# Mutating a nanobody against the molybdopterin synthase sulfur carrier subunit

An arginine on a helix of the bacterial molybdopterin synthase sulfur carrier subunit offers a binder both a positive charge to pair with and a long side chain to lean against. Nearby runs a strand of mixed hydrophobic and acidic residues. The structures and outcomes described here are computed predictions, plausible but untested by experiment.

Target sequence: MITVKLFADLREAAGVKDLELQAQTVAEALAQLRARFGEKLEAHLPRAAVLVNGENVRFLKGEKTRLKPGDTLSLLPPVAGG

Starting nanobody: QVKLEESGGGSVQTGGSLRLTCAASGRTSLLLLMGWFRQAPGKEREFVSGISRSRSRTGYADSVKGRFTISRDNAKNTVDLQMNSLKPEDTAIYYCAADIVLGSDLSYENFLYWGQGTQVTVSS

Modelled complex:
């Protein structure tokens, strides 16, 4: 079981800020979020910055990054300014 | 990919008991939250009880606390609602619901999966 934290526009679109779900990889977690929240999150997820325990997954294995029980997955709006 | 089927509904007199069972099939290992809602004629659907997959977190509506008990069997993929000391105001269609996420509030009304409902009627 992992914790997911949603920020800013993602939080507003999903209607929740914190939740738990069962996933073994970042890809699996994102797939479950799409299944649960559907079109509410569809436009936001591809552009989101994705952090595992505070570290952006682009510095890890991307969506292949493995998740352990107790990990925190944070989804934030894109960081880059225009 | 998840189906929920309720059973155990029926008619009883005031003070009676009923046990509802919800059987889940399909990809049930992802169901972190299961529970029951009910809808009386002319009223909005309301939360009755919920239970986490670990069974460590349970919730009850104030109107049913002390009378209803929720339990979950992960090996059988079932959730049961034991309803004791039934009153006419418990008359409703009872719906099983399930979700793949677990938030801080077990009574979240936007569950991903829903059953067809089972009628419970409590006569005076």

Numbering is sequential along each chain and follows no antibody scheme. That arginine, target R36, starts out in a salt bridge with binder D99 of the CDR3 loop. Binder V101 rests against target L19, L21 and R36, while binder L102 forms a backbone-to-backbone hydrogen bond with target E20. In CDR1, binder L32 covers target M1 and L21.

Each trial mutates the current lead, initially the starting nanobody, and is compared with it. Mutations carry forward only when they come out ahead.

## Trial 1: D to A at position 99, V to G at position 101

Q: What happens when both CDR3 side chains are cut back?

A: The variant comes out behind in the prediction. Alanine cannot keep the salt bridge to target R36, and glycine has no side chain to set against target L19, L21 and R36. No reliable binding arrangement emerges, and either loss could be responsible.

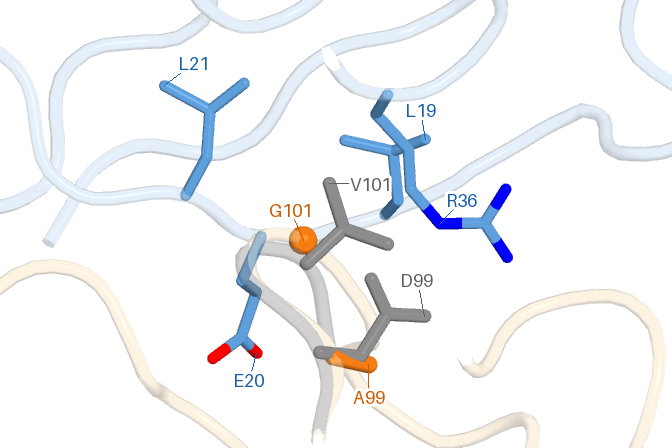
D to A at position 99 and V to G at position 101, overlaid on the earlier pose, with old side chains gray, new ones orange and target L19, E20, L21 and R36 blue. Here and below, any dashes link polar atoms that lie close in one sampled model; the description keeps to bonds found in a majority of the models.

## Trial 2: L to G at position 32

Q: How does glycine fare at this CDR1 position?

A: It is predicted to diminish binding. Leucine lies against target M1 and L21, and without it the nanobody's placement becomes uncertain, probably because that hydrophobic contact helps seat it.

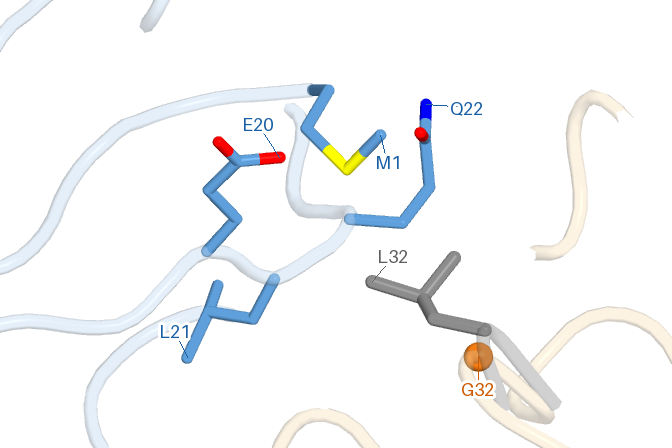
L to G at position 32, overlaid on the earlier pose beside target M1, E20, L21 and Q22.

## Trial 3: G to L at position 103, Y to D at position 108

Q: What do a new leucine and aspartate do in CDR3?

A: Together they come out ahead in the prediction and enter the current lead. Where glycine only grazes target D18 and L19, leucine settles against the hydrophobic target residues V16 and L19. Binder Y108 has no lasting contact, whereas D108 brushes target R36, whose charge it complements.

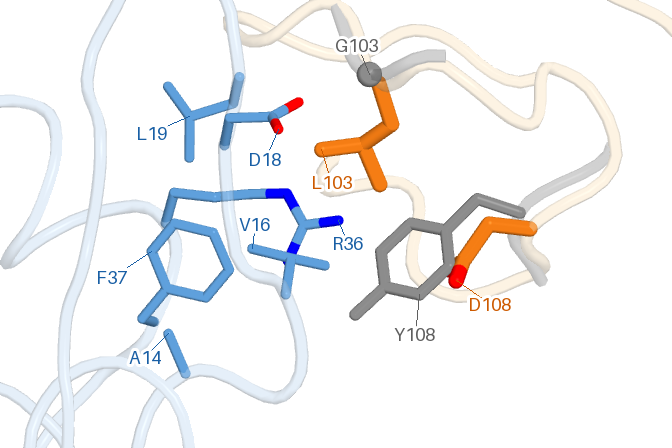
G to L at position 103 and Y to D at position 108, with target V16, D18, L19 and R36.

## Trial 4: L to F at position 30, V to I at position 101

Q: What if both hydrophobic side chains grow?

A: In the prediction, the pair comes out behind. Binder position 30 trades target Q22 for E28 and Q32. Binder position 101 keeps target L19 and R36 but exchanges L21 for F37. The larger side chains may fit less well, though their effects cannot be separated.

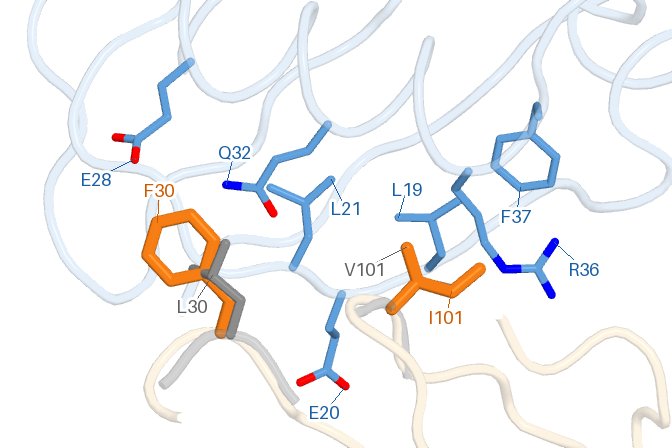
L to F at position 30 and V to I at position 101, with target L19, L21, E28, Q32, R36 and F37.

## Trial 5: S to K at position 104

Q: What does a positive charge do here?

A: Lysine is predicted to boost binding, and the current lead takes it on. Neither serine nor lysine touches the target consistently, so the contacts do not explain the gain.

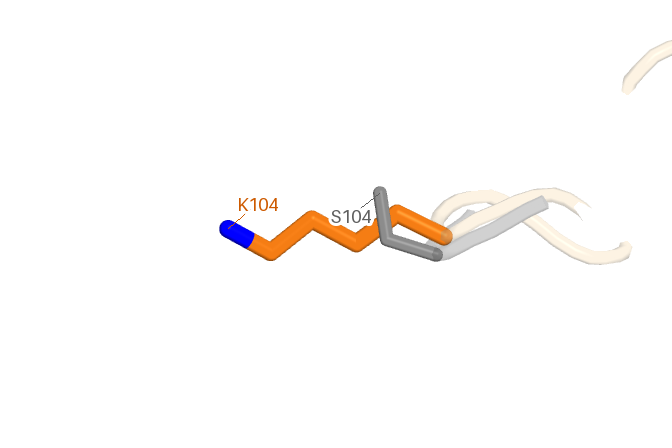
S to K at position 104, with no target residue near enough to draw.

## Trial 6: D to E at position 99, N to S at position 110

Q: How does a longer acid fare alongside a shorter polar residue?

A: This variant comes out far behind in the prediction. Binder E99 retains the packing and salt bridge with target R36, and binder S110 hydrogen bonds to that arginine in place of N110's backbone bond. Binder L102 also gains contact with target M1. These contacts leave so large a drop unexplained.

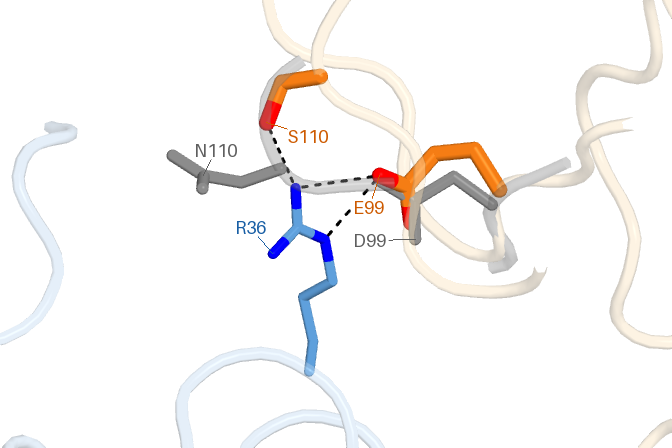
D to E at position 99 and N to S at position 110, beside target R36.

## Trial 7: L to Y at position 33

Q: What follows from an aromatic ring at this CDR1 position?

A: It is predicted to diminish binding sharply. Neither residue holds a target contact, but binder L30 loses target Q22 and binder L103 loses target L19. Meanwhile, binder L102 picks up target M1, and binder N110 gains a hydrogen bond to target R36. Tyrosine may act indirectly by rearranging the loops.

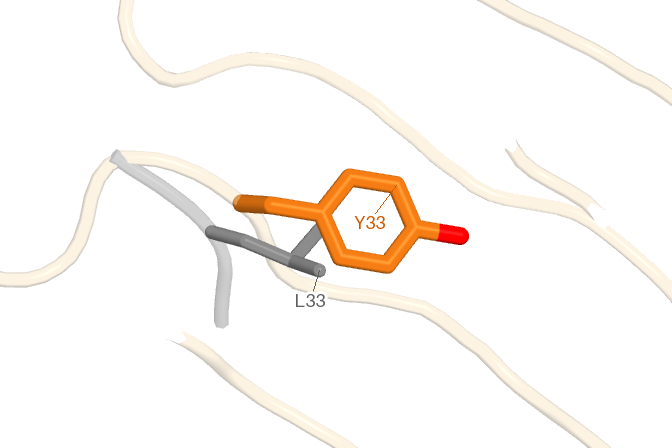
L to Y at position 33, with no target residue within drawing range.

## Trial 8: L to S at position 33, N to D at position 110

Q: How does serine in CDR1 combine with another acid in CDR3?

A: The combination comes out behind in the prediction. Binder D110 keeps the backbone hydrogen bond to target R36 and adds a salt bridge, while position 33 still has no steady target contact. Serine may support the loops less well, or the extra acid may repel its acidic neighbours.

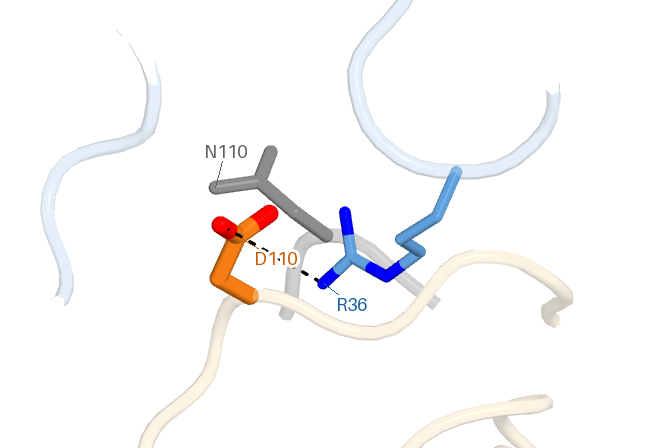
N to D at position 110, beside target R36.

## Trial 9: L to G at position 103

Q: What happens when this position returns to glycine?

A: The reversal is predicted to diminish binding. Packing against target V16 and L19 gives way to a faint touch on D18, although binder L30 gains target Q32. This isolates the leucine from trial 3 and suggests that its hydrophobic contact contributes.

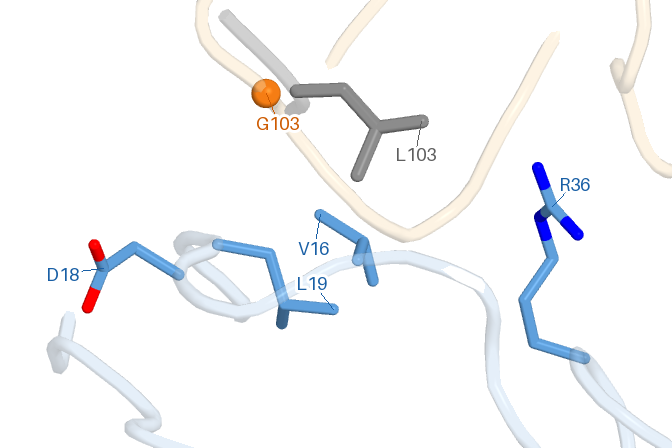
L to G at position 103, with target V16, D18, L19 and R36.

## Trial 10: D to A at position 99

Q: What does this mutation do on its own?

A: Alanine comes out far behind in the prediction. Aspartate lies along target R36 and pairs with its charge, and without it the complex has no dependable pose. Since glutamate also fares poorly in trial 6, albeit with a second mutation, length may matter as well as charge.

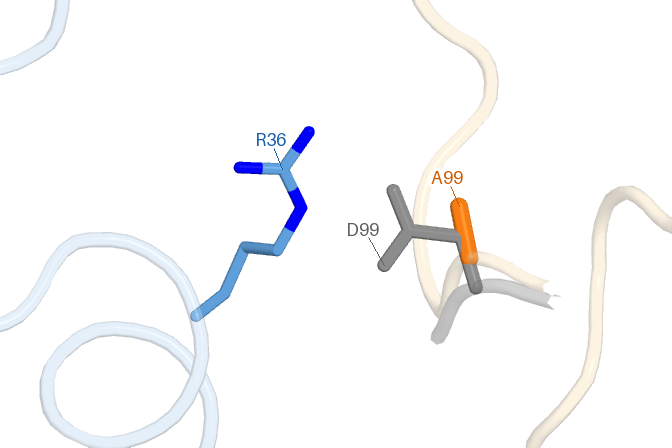
D to A at position 99, overlaid on the earlier pose beside target R36.

## Trial 11: E to K at position 109, F to P at position 111

Q: What comes of a charge reversal and a proline in CDR3?

A: The pair is predicted to boost binding, and both join the current lead. Before and after, position 109 lacks a stable target contact and position 111 only skims target R36. The contacts offer no explanation, though proline might favor a suitable loop shape.

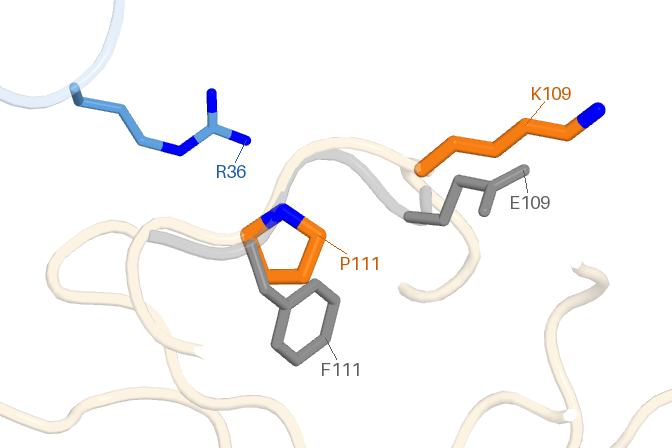
E to K at position 109 and F to P at position 111, with target R36.

## Trial 12: L to F at position 32, P to L at position 111

Q: How does the nanobody respond to more bulk at both positions?

A: It comes out far behind in the prediction. Binder F32 keeps target M1 but swaps L21 for Q22, while binder L111, like proline, hardly meets target R36. The whole pose moves: binder I100 leaves target Q32, binder L103 leaves target V16 and L19, and binder K104 meets target D18. The lost packing plausibly explains the drop, but either mutation could cause it.

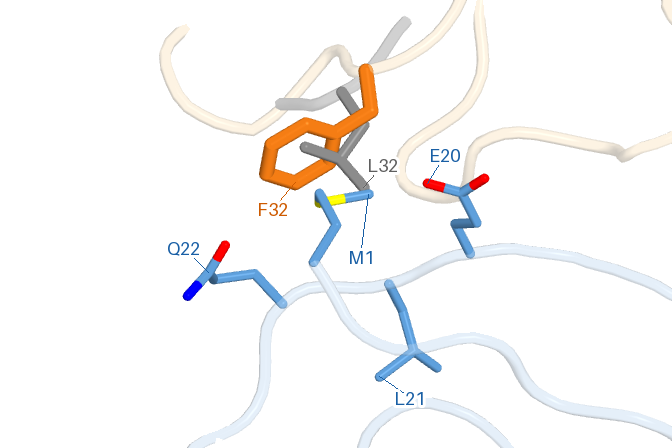
L to F at position 32, with target M1, E20, L21 and Q22.

## Trial 13: I to L at position 100, L to Y at position 102

Q: What if the residues flanking binder V101 change?

A: These mutations are predicted to diminish binding greatly. In the current lead, I100 rests on target Q32, and L102 lies against target E20 and bonds to its backbone. The variant cannot be placed with confidence, perhaps because the altered branching or the larger ring disturbs this fit.

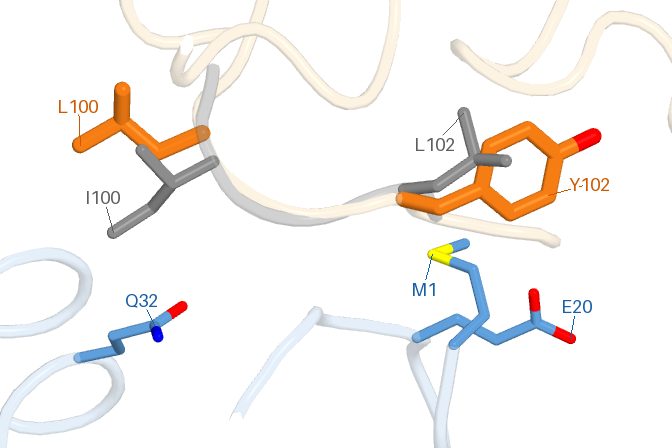
I to L at position 100 and L to Y at position 102, with target M1, E20 and Q32.

## Trial 14: V to R at position 101

Q: How does arginine compare with valine?

A: Arginine comes out far behind in the prediction, with no trustworthy pose. Valine nestles among target L19, L21 and R36. A long, positive side chain would probably crowd the leucines and repel the target's arginine.

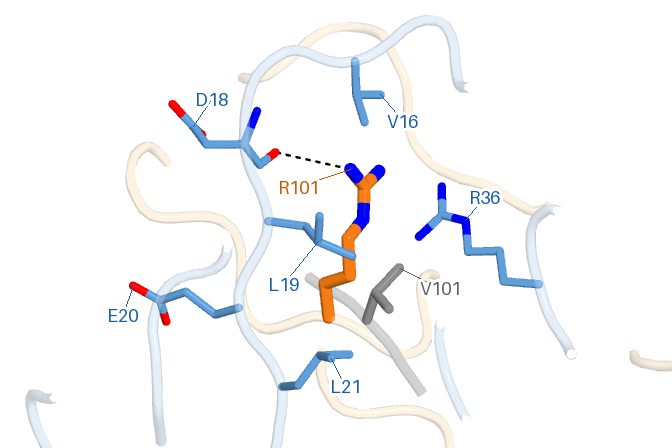
V to R at position 101, with target L19, E20, L21 and R36.

## Trial 15: L to V at position 112

Q: What does a shorter hydrophobic residue do here?

A: Valine is predicted to diminish binding. Leucine leans on target R36, whereas valine scarcely reaches it, suggesting that the extra length is useful.

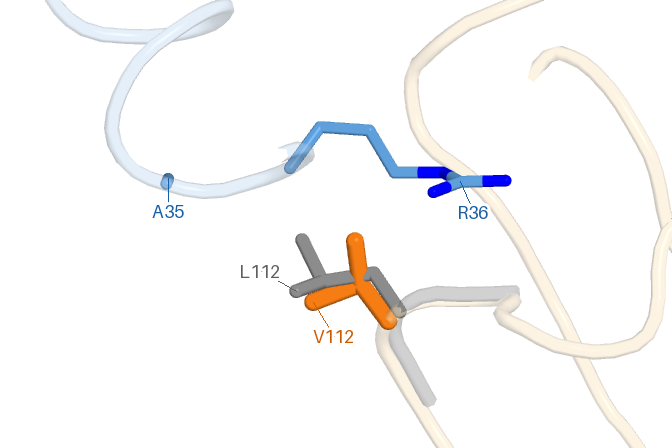
L to V at position 112, beside target A35 and R36.

## Trial 16: L to R at position 32

Q: What if this CDR1 position carries a charge?

A: The prediction puts arginine far behind. Leucine's fit against target M1 and L21 gives way to an uncertain placement. Together with the glycine and phenylalanine variants, this suggests a preference for a medium-sized hydrophobic side chain.

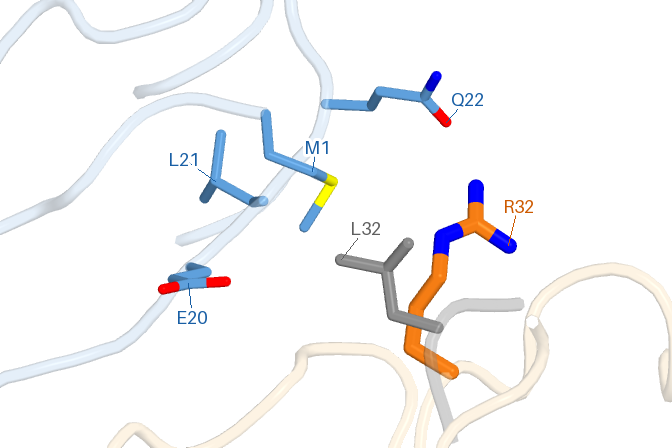
L to R at position 32, with target M1, E20, L21 and Q22.

## Trial 17: L to F at position 112

Q: How does an aromatic ring fare here?

A: Phenylalanine comes out behind in the prediction. It lies against target R36 as leucine does, and binder R57 gains a salt bridge to target E20, so the contacts do not account for the decline. With valine also behind, leucine's shape may simply fit better.

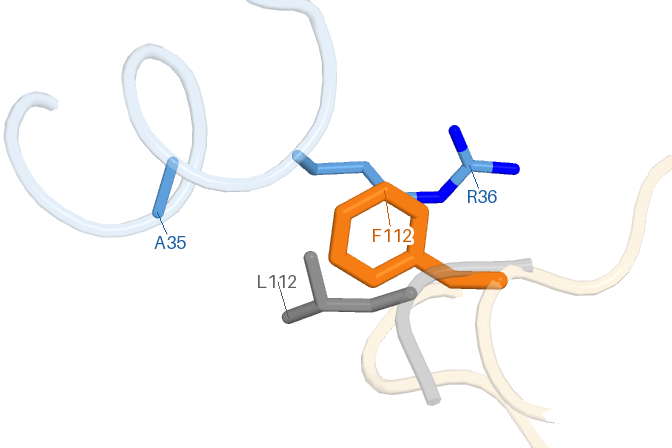
L to F at position 112, beside target A35 and R36.

## Trial 18: L to Y at position 33

Q: What does the mutation from trial 7 do in the current lead?

A: This time it is predicted to boost binding, and it is kept. Neither residue engages the target steadily, so direct contacts give no reason. The nanobody differs from that of trial 7 only by K109 and P111, which suggests that tyrosine's effect depends on CDR3.

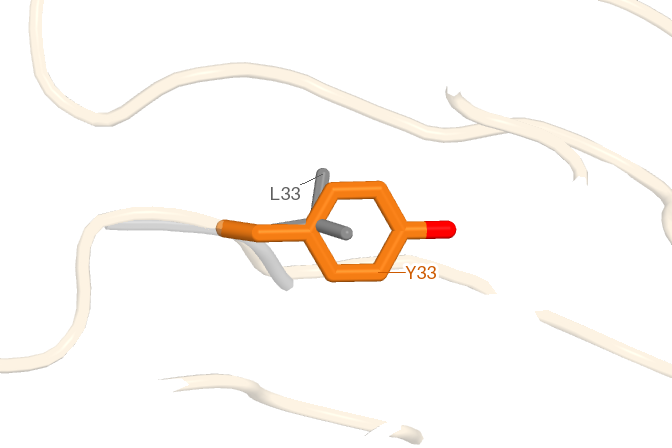
L to Y at position 33, with no target residue close enough to show.

## Trial 19: I to Y at position 100, D to I at position 108

Q: What happens when CDR3 gains a ring and trades an acid for isoleucine?

A: The mutations are predicted to diminish binding severely, and the pose becomes unreliable. In the current lead, I100 contacts target Q32, and D108 now forms a salt bridge with target R36. Isoleucine cannot pair with that charge and tyrosine may crowd the helix, but neither effect is isolated.

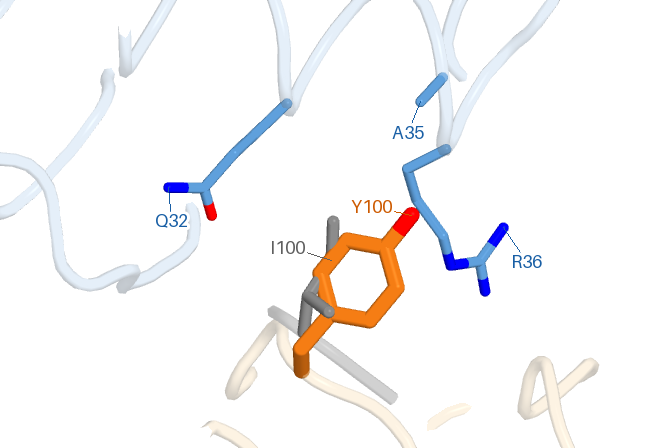
I to Y at position 100, with target Q32, A35 and R36.

## The final design

The best design is the one from trial 18, which comes out far ahead of the start in the prediction and has a confidently modelled interface. Its new residues are Y33, L103, K104, D108, K109 and P111.

Final sequence: QVKLEESGGGSVQTGGSLRLTCAASGRTSLLLYMGWFRQAPGKEREFVSGISRSRSRTGYADSVKGRFTISRDNAKNTVDLQMNSLKPEDTAIYYCAADIVLLKDLSDKNPLYWGQGTQVTVSS

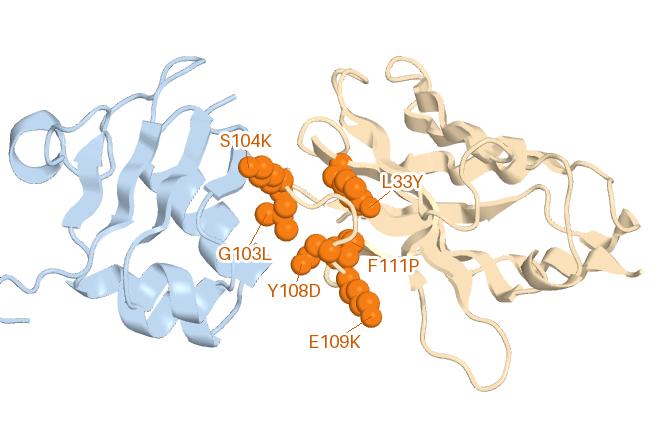
The whole final complex, with the target pale blue, the binder pale orange and side chains that differ from the start as orange spheres.

## What this target wants from a binder

The predictions favor surrounding target R36 with both charge and packing. Binder D99 and D108 supply salt bridges, N110 a backbone hydrogen bond, and L112 a hydrophobic surface. The evidence is clearest for aspartate at position 99 and leucine at position 112.

Along the target's strand and nearby loops, they favor moderately sized aliphatic side chains: binder L32 on target M1 and L21, binder V101 on target L19 and L21, and binder L103 on target V16 and L19. They also favor keeping binder I100 against target Q32 and the backbone of binder L102 paired with target E20, though neither position is tested alone.

The predictions argue against arginine at binder positions 32 and 101, glycine in place of the packing residues, and extra bulk where side chains already fit. An added salt bridge is no guarantee of better predicted binding. Positions without steady target contact matter too, and a mutation there can be worth retrying once the rest of the binder has changed.